Fitting a nanobody to the helical face of a glutaredoxin

How can a binder hold a surface on which a large, greasy tryptophan lies among acidic side chains? Nonpolar groups gain from being covered, whereas carboxylates resist losing their water unless offered a hydrogen bond or an opposite charge. This is the problem posed by a mostly helical site on a glutaredoxin from Oscillospiraceae.

Target sequence: MKATIYGTLICPDCVELKEWLGAHPEKIGWTWVDITESTQNLKDFLAVRDKSHVFDDVRAAGNIGIPCFVMENGQVVLDAEQACTMLDTAQGE

Starting nanobody sequence: QVQLQESGGGLVQPGGSLRLSCAASGTDLSRSANGWYRQAPGKERELVASILKGGLPGYAESVEGRFTISRDNVKNTLYLQMNSLKPEDTAMYYCRDFRYQSWGQGTQVTVSS

This is the structural model for those sequences.
Amino acid sequence: MKATIYGTLICPDCVELKEWLGAHPEKIGWTWVDITESTQNLKDFLAVRDKSHVFDDVRAAGNIGIPCFVMENGQVVLDAEQACTMLDTAQGE
Amino acid sequence: QVQLQESGGGLVQPGGSLRLSCAASGTDLSRSANGWYRQAPGKERELVASILKGGLPGYAESVEGRFTISRDNVKNTLYLQMNSLKPEDTAMYYCRDFRYQSWGQGTQVTVSS
């Protein structure tokens, strides 16, 4: 299973996640999308953020909701440990 | 500021074990991802083991199954249990807090007969 990860290296949570992922490059399939690199990347993230109910509390709190995982099966996950566990388990199959 | 103090290194025979410790101050390790790097002479530092704030570990392929990372949130201390040590594990081992990108001063591990 692969994931698209929306984030930015301005965000500390994203920085530490990306460093952690460096120990797992062969076990976890992921693509990094920097939402501050282009307006298209930001629009792609906002399309997910605006529609997914996973972001309900995030929107209410005025938070951005990154890092954000979009799995190949379409599932949206904001908890990095849950997402990485899902990806690691799928790779181990 | 964040301060990290490694200890537990030493000289050990192949097949032996060591437990490294990293005592932290100025931060709560349980609120960030952190891990262990190592650097052998003439080589770049490499990530050996890491742990997310909720406890999910990750390991370099070269140490998987032999090393175990753990964190004691009460003592604010990160550990690396190193078993089945090999000469190629000889390096300076560094603790790192990934959120603040902080380094300790390192502890030497030497595996030699």

All structures and outcomes here are computed predictions, untested by experiment. Numbering runs sequentially along each chain and follows no antibody scheme. Each mutant is made from, and compared with, the best design so far, called the template. Mutations are always in the binder.

Q: Binder G58, in CDR2, only grazes target W20, A23 and H24. Is G58Y predicted to make the binder stick better?

A: No, it makes predicted binding worse, and the template stays. The mutant has no reliable docked position, so its contacts are unknown. A tyrosine ring may be too large for the space over the glycine.

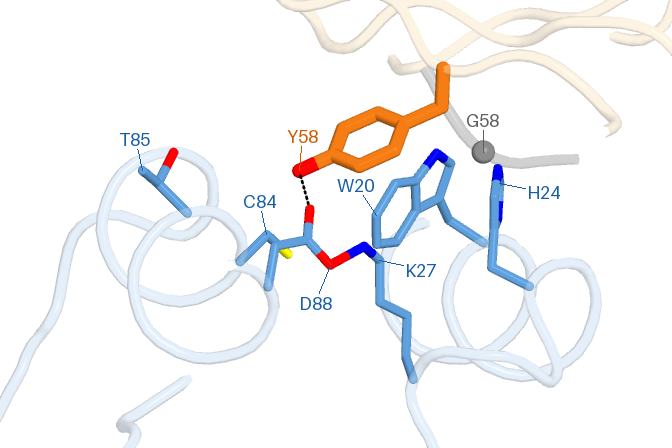
G58Y near target W20, H24 and K27, with the old side chain gray, the new one orange and target residues blue, as in all close-ups. Each close-up shows one of several predicted models, with close polar atoms joined by dashes; the text counts only contacts that most of the models share.

Q: Binder R99, in CDR3, forms salt bridges with target D13 and E16. Should the R99Y mutant bind less or more avidly than the template?

A: Far less avidly, by prediction, and it is dropped. No convincing complex emerges. Tyrosine probably brings a rigid ring to this acidic patch without any compensating charge.

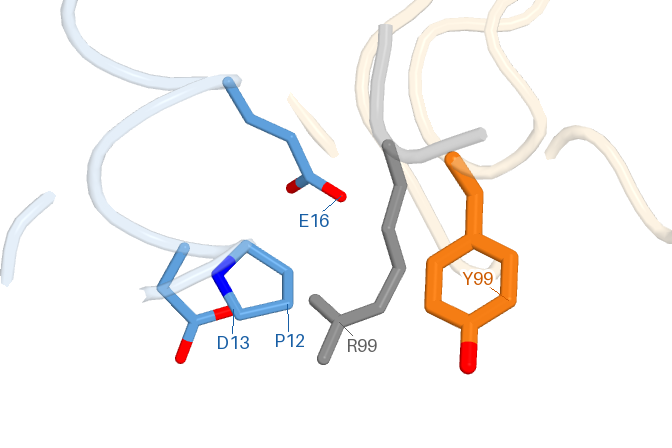
R99Y beside target P12, D13 and E16.

Q: The backbone of binder G55, in CDR2, hydrogen-bonds to target E81, while R99 pairs with D13 and E16. Is G55R/R99N expected to help or harm binding?

A: It harms predicted binding greatly, leaves the docking uncertain and is discarded. Asparagine gives up the charge at 99, and arginine may strain a turn that relies on glycine's flexibility. The two effects cannot be separated here.

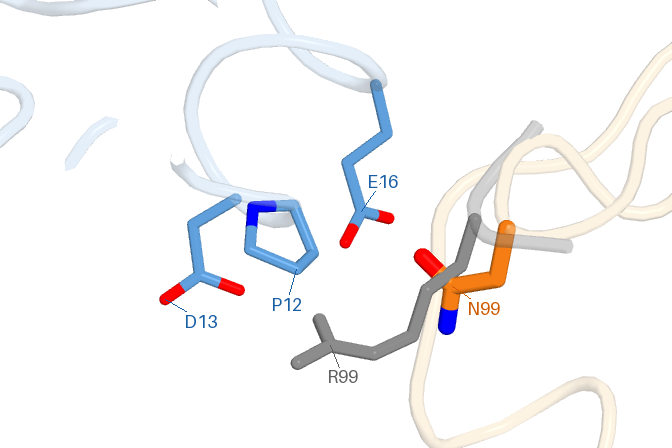
R99N laid onto the template's pose, near target P12, D13 and E16.

Q: In CDR2, binder S50 hydrogen-bonds to target W20, and L52 rests against W20 and E81. Does the model suggest that S50M/L52I favours or disfavours binding?

A: It strongly disfavours predicted binding, so the template stands. With no dependable structure, the cause is a guess: methionine removes a hydroxyl and adds bulk, while isoleucine moves a branch closer to the backbone.

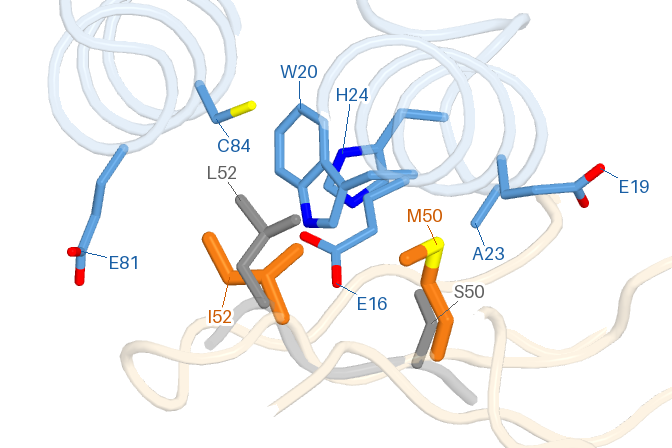
S50M/L52I among target E19, W20, A23 and E81.

Q: Consider G58F/F98S. Binder G58 brushes target W20, A23 and H24, and F98, in CDR3, lies across E16, E19 and W20. Does predicted binding rise, fall or hold?

A: It falls steeply, and neither mutation is kept. The binder cannot be placed with confidence. Phenylalanine at 58 may crowd the site as tyrosine seems to, and serine at 98 would leave much of the helix uncovered.

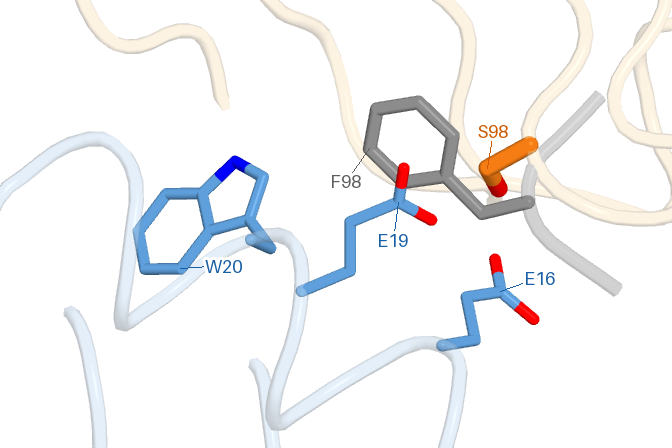
F98S facing target E16, E19 and W20.

Q: Binder L52 touches target W20 and E81, and F98 covers E16, E19 and W20. Should L52F/F98Y make the binder stick better?

A: No, predicted binding is much worse, and the template is unchanged. Again the docking is unresolved. A stiff ring at 52 or an extra hydroxyl at 98 could each upset a close fit around W20.

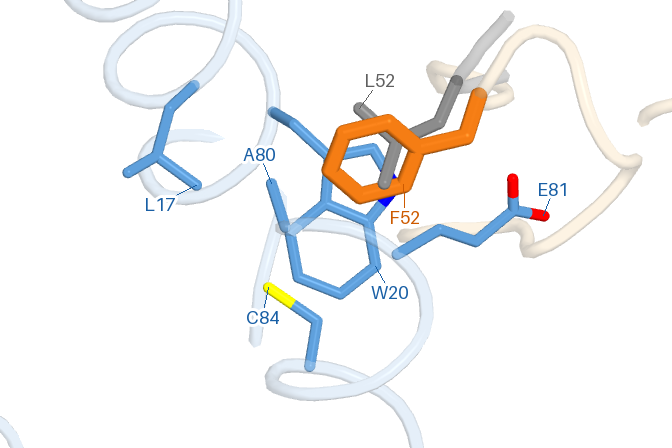
L52F near target W20, A80, E81 and C84.

Q: Binder A33, in CDR1, touches target E16 and hydrogen-bonds to it through the backbone. Is the A33I mutant expected to bind less or more avidly?

A: Less avidly in the model, so it is set aside. I33 keeps both E16 interactions and reaches W20, but binder L56 loses its packing and backbone bond with W20, and G55 loses its bond to E81. The branched side chain seems to win a local contact by displacing CDR2.

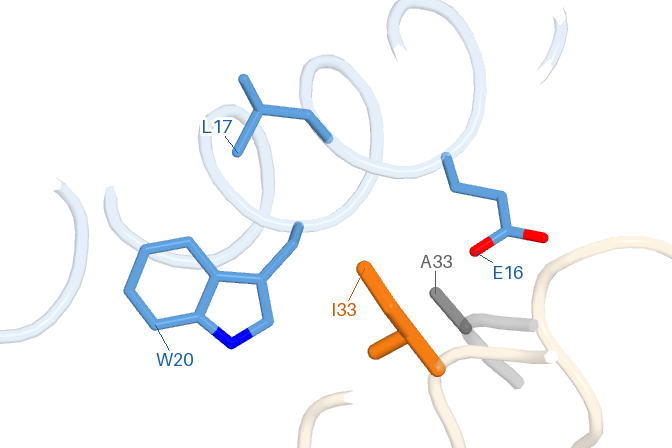
A33I beside target E16, L17 and W20.

Q: Binder L52 sits against target W20 and E81. Does L52M help or harm predicted binding?

A: It helps, and this mutant becomes the template. M52 keeps both contacts and adds target A80 and C84, although binder G55 no longer bonds to E81. Methionine's slender, flexible chain probably reaches between the two helices in a way that branched leucine and isoleucine, or rigid phenylalanine, cannot.

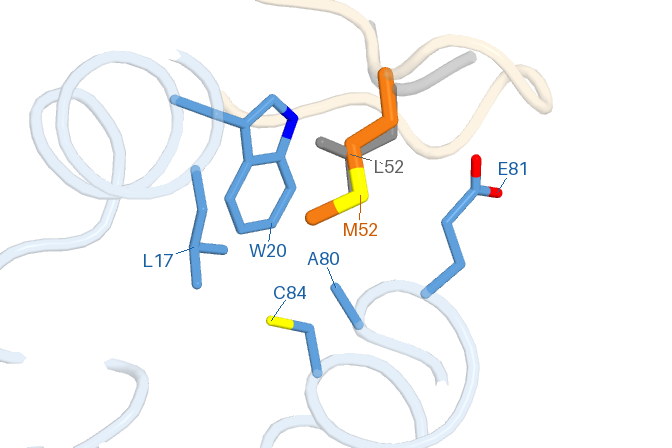
L52M among target W20, A80, E81 and C84.

Q: Binder L56, in CDR2, touches target W20 and E81 and makes a backbone bond to W20. R96, in CDR3, forms a salt bridge with E19. Is L56I/R96K predicted to favour or disfavour binding?

A: It disfavours predicted binding and is not carried forward. Both new residues keep the old interactions, and binder Q101 gains a hydrogen bond to E19, but M52 loses C84. That may signal a looser fit, though the contacts do not clearly explain the result.

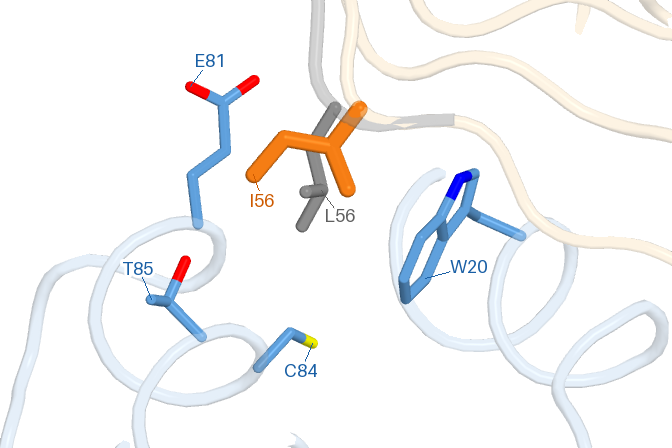
L56I near target W20, E81 and C84.

Q: Consider S32H/G58S. Binder S32, in CDR1, scarcely reaches target E16, and G58 skims W20, A23 and H24. Should this raise, lower or preserve binding?

A: It raises predicted binding, and both mutations join the template. H32 remains marginal at E16, while S58 now presses on W20. Binder E61 gains contact with target H24 and R99 with P12, though S50 loses a hydrogen bond to W20. Serine plausibly fills a gap too small for a ring, but histidine may also contribute.

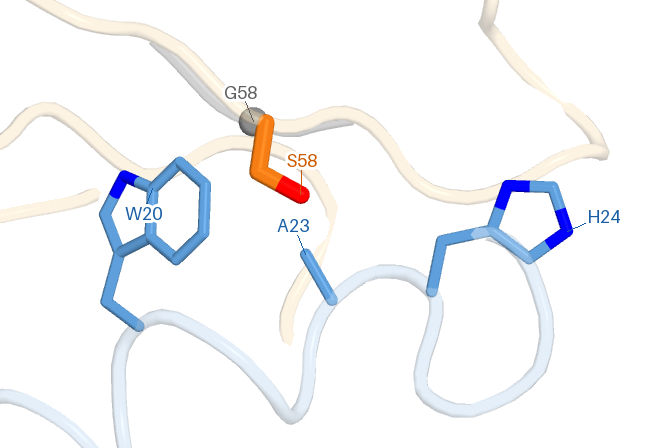
G58S beside target W20, A23 and H24.

Q: Binder I51, in CDR2, has only glancing contact with target W20, whereas F98 spans E16, E19 and W20. Is I51T/F98E expected to make the binder stick better?

A: No, it makes predicted binding far worse and is rejected. No trustworthy pose results. A glutamate at 98 would probably be repelled by E16 and E19, and threonine at 51 could separately loosen the nanobody's core.

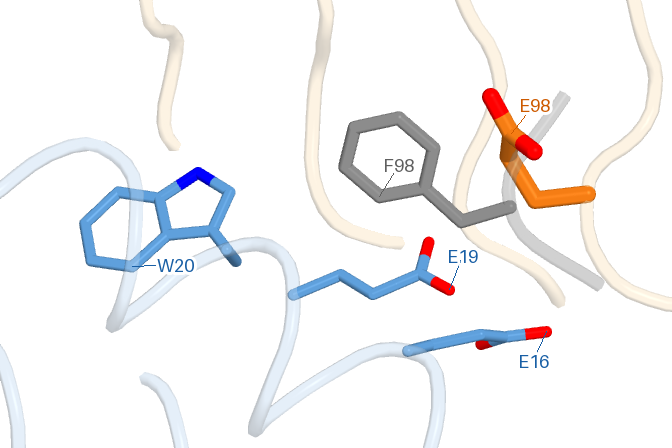
F98E facing target E16, E19 and W20.

Q: Binder S58 leans on target W20, and R99 touches P12 and pairs with D13 and E16. Should the S58N/R99N mutant bind less or more avidly?

A: More avidly, by prediction, making it the new template. N58 hydrogen-bonds to the backbone of W20 and L21 and contacts W20 and A23. N99 loses the salt bridges and only brushes P12 and E16. Binder H32 settles against E16, while F98 loses its packing on E16 and R96 its packing on E19. The new amide bonds may outweigh these losses. Evidently R99N can be tolerated, which casts more suspicion on G55R in the earlier pairing.

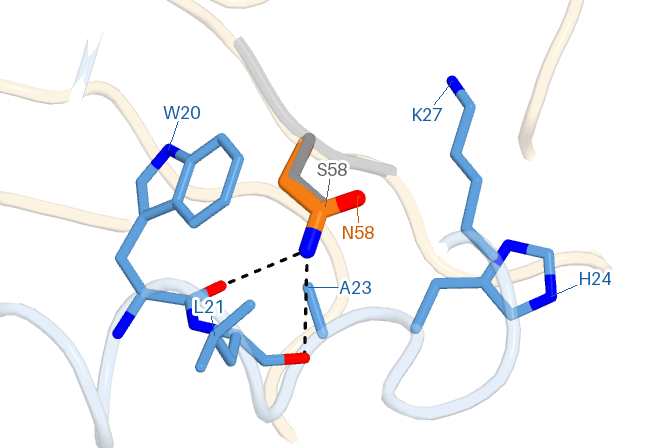
S58N near target W20, L21, A23 and H24.

Q: Binder S50 nestles against target W20 and hydrogen-bonds to its backbone. Is S50Y predicted to help or harm binding?

A: It harms predicted binding severely, so serine stays. The complex is no longer well defined. Tyrosine also has a hydroxyl, but carries it on a ring that probably cannot fit so close to the helix.

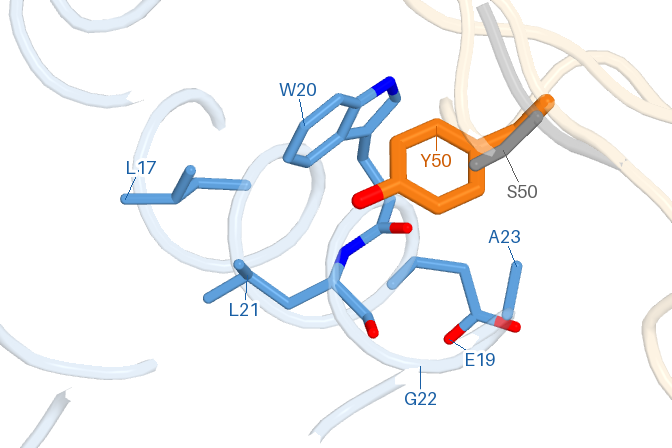
S50Y laid onto the template's pose, near target E19, W20 and A23.

Q: Binder L56 now touches target W20, E81 and C84, with backbone bonds to W20 and E81, while P57 just grazes W20. Should L56E/P57W favour or disfavour binding?

A: It heavily disfavours predicted binding and is dropped. The docking is indeterminate. Glutamate would put a negative charge beside E81, and losing proline may change the shape of CDR2.

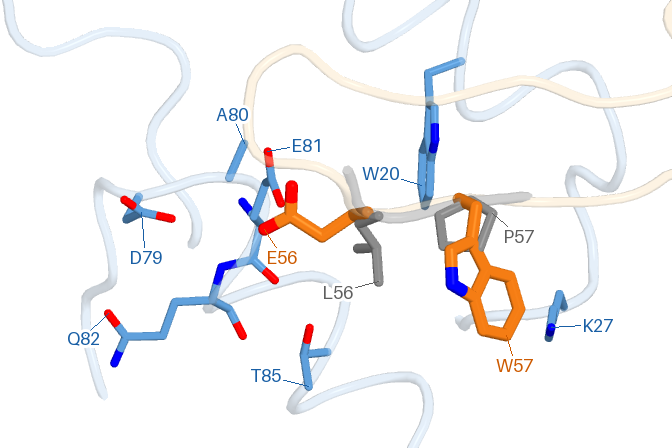
L56E/P57W laid onto the template's pose, near target W20 and E81.

Q: Consider N58W/Y59R. Binder N58 bonds to the backbone of target W20 and L21, and the backbone of Y59 bonds to H24. Does predicted binding rise, fall or hold?

A: It falls sharply, and the template remains. No credible arrangement is found. Tryptophan removes the amide and fits the pattern of rings faring poorly at 58, although Y59R may share the blame.

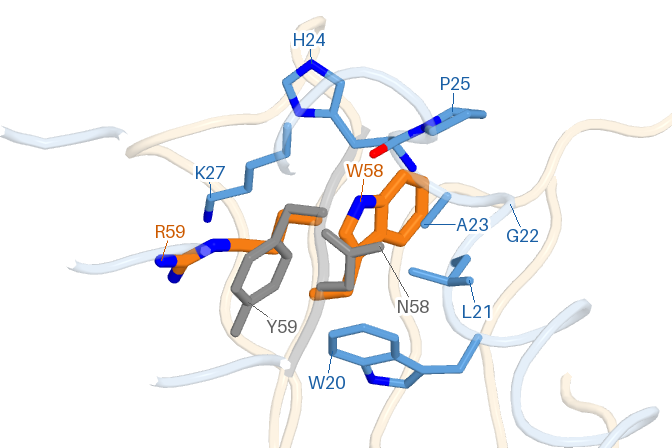
N58W/Y59R laid onto the template's pose, near target W20, L21 and H24.

Q: The backbone of binder G54 hydrogen-bonds to target E81, and L56 lies against W20, E81 and C84. Should G54S/L56D make the binder stick better?

A: No, predicted binding is far worse, and both are discarded. The binder's position is unclear. Aspartate trades a nonpolar surface for a charge that E81 would likely repel, and serine may restrict the turn.

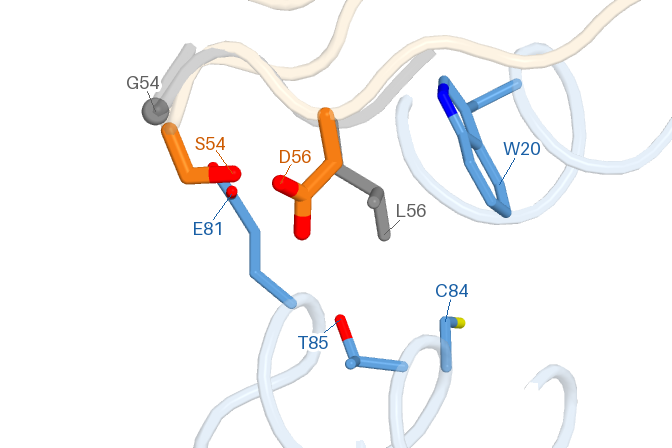
G54S/L56D laid onto the template's pose, near target W20, E81 and C84.

Q: Binder L56 contacts target W20, E81 and C84. Is the L56K mutant expected to bind less or more avidly?

A: Much less avidly in the model, with no settled pose, so leucine stays. Lysine could in principle pair with E81, yet it fares poorly, as did the mutants with acids here. This position appears to need leucine's nonpolar shape more than a charge of either sign.

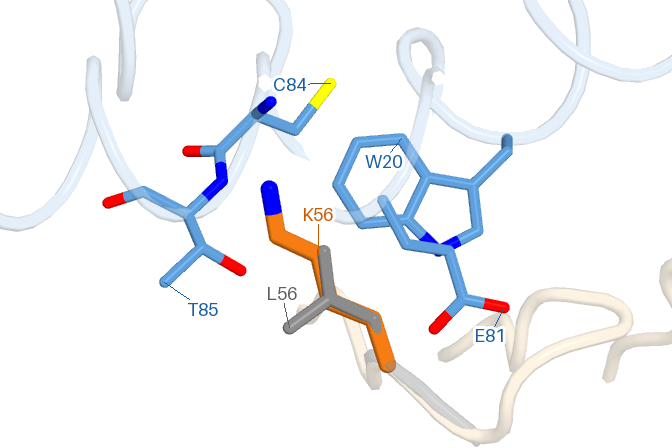
L56K laid onto the template's pose, near target W20, E81 and C84.

Q: Binder A33 makes a backbone bond to target E16, and N99 is barely in reach of P12 and E16. Does A33H/N99R help or harm predicted binding?

A: It helps, and both mutations are kept. H33 retains the bond and lies against E16, while R99 recovers its P12 contact and salt bridges to D13 and E16. Binder F98 regains E16, though G54 loses its bond to E81. Restored charge pairing is a likely contributor, and flat, polar histidine may suit 33 better than branched isoleucine, but neither mutation is isolated.

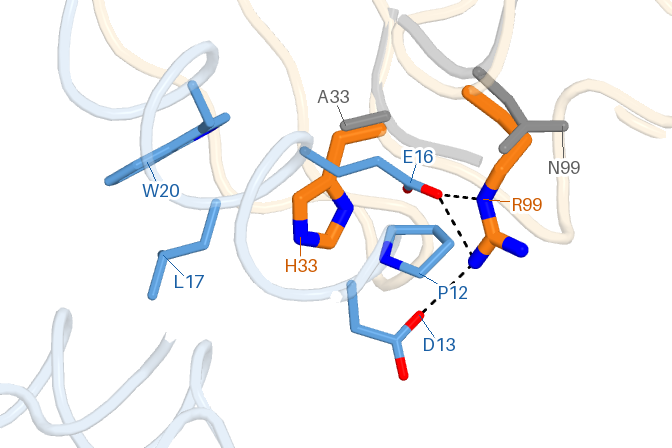
A33H/N99R near target P12, D13, E16 and W20.

This mutant is the best design overall. It differs from the start by S32H/A33H/L52M/G58N, has a confidently modelled interface and is predicted to bind far better.

Final sequence: QVQLQESGGGLVQPGGSLRLSCAASGTDLSRHHNGWYRQAPGKERELVASIMKGGLPNYAESVEGRFTISRDNVKNTLYLQMNSLKPEDTAMYYCRDFRYQSWGQGTQVTVSS

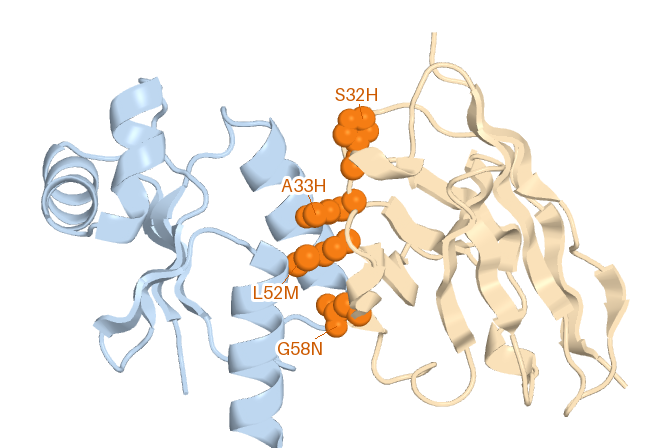
The whole final complex, with the target pale blue, the binder pale orange and side chains that differ from the start as orange spheres.

The predictions favour a close, largely nonpolar fit around target W20: flexible methionine at binder 52 reaching A80 and C84, leucine at 56 and phenylalanine at 98. Next to these they favour compact polar groups that bond to the target's backbone, serine at 50 and asparagine at 58. On the acidic side, the best design has R99 pairing with target D13 and E16, R96 and Y37 meeting E19, and histidines at 32 and 33 against E16. Binder L47, Y59 and E64 extend the interface over target G22, A23, H24 and K27.

The predictions argue against rings at 50 and 58, lysine at 56, tyrosine at 99 and isoleucine at 33. Less directly, since these come only in pairs, they discourage acids at 56 and 98 and replacing the glycines at 54 and 55. Overall, they favour side chains that fill a small gap or meet a polar group without disturbing the fit around W20.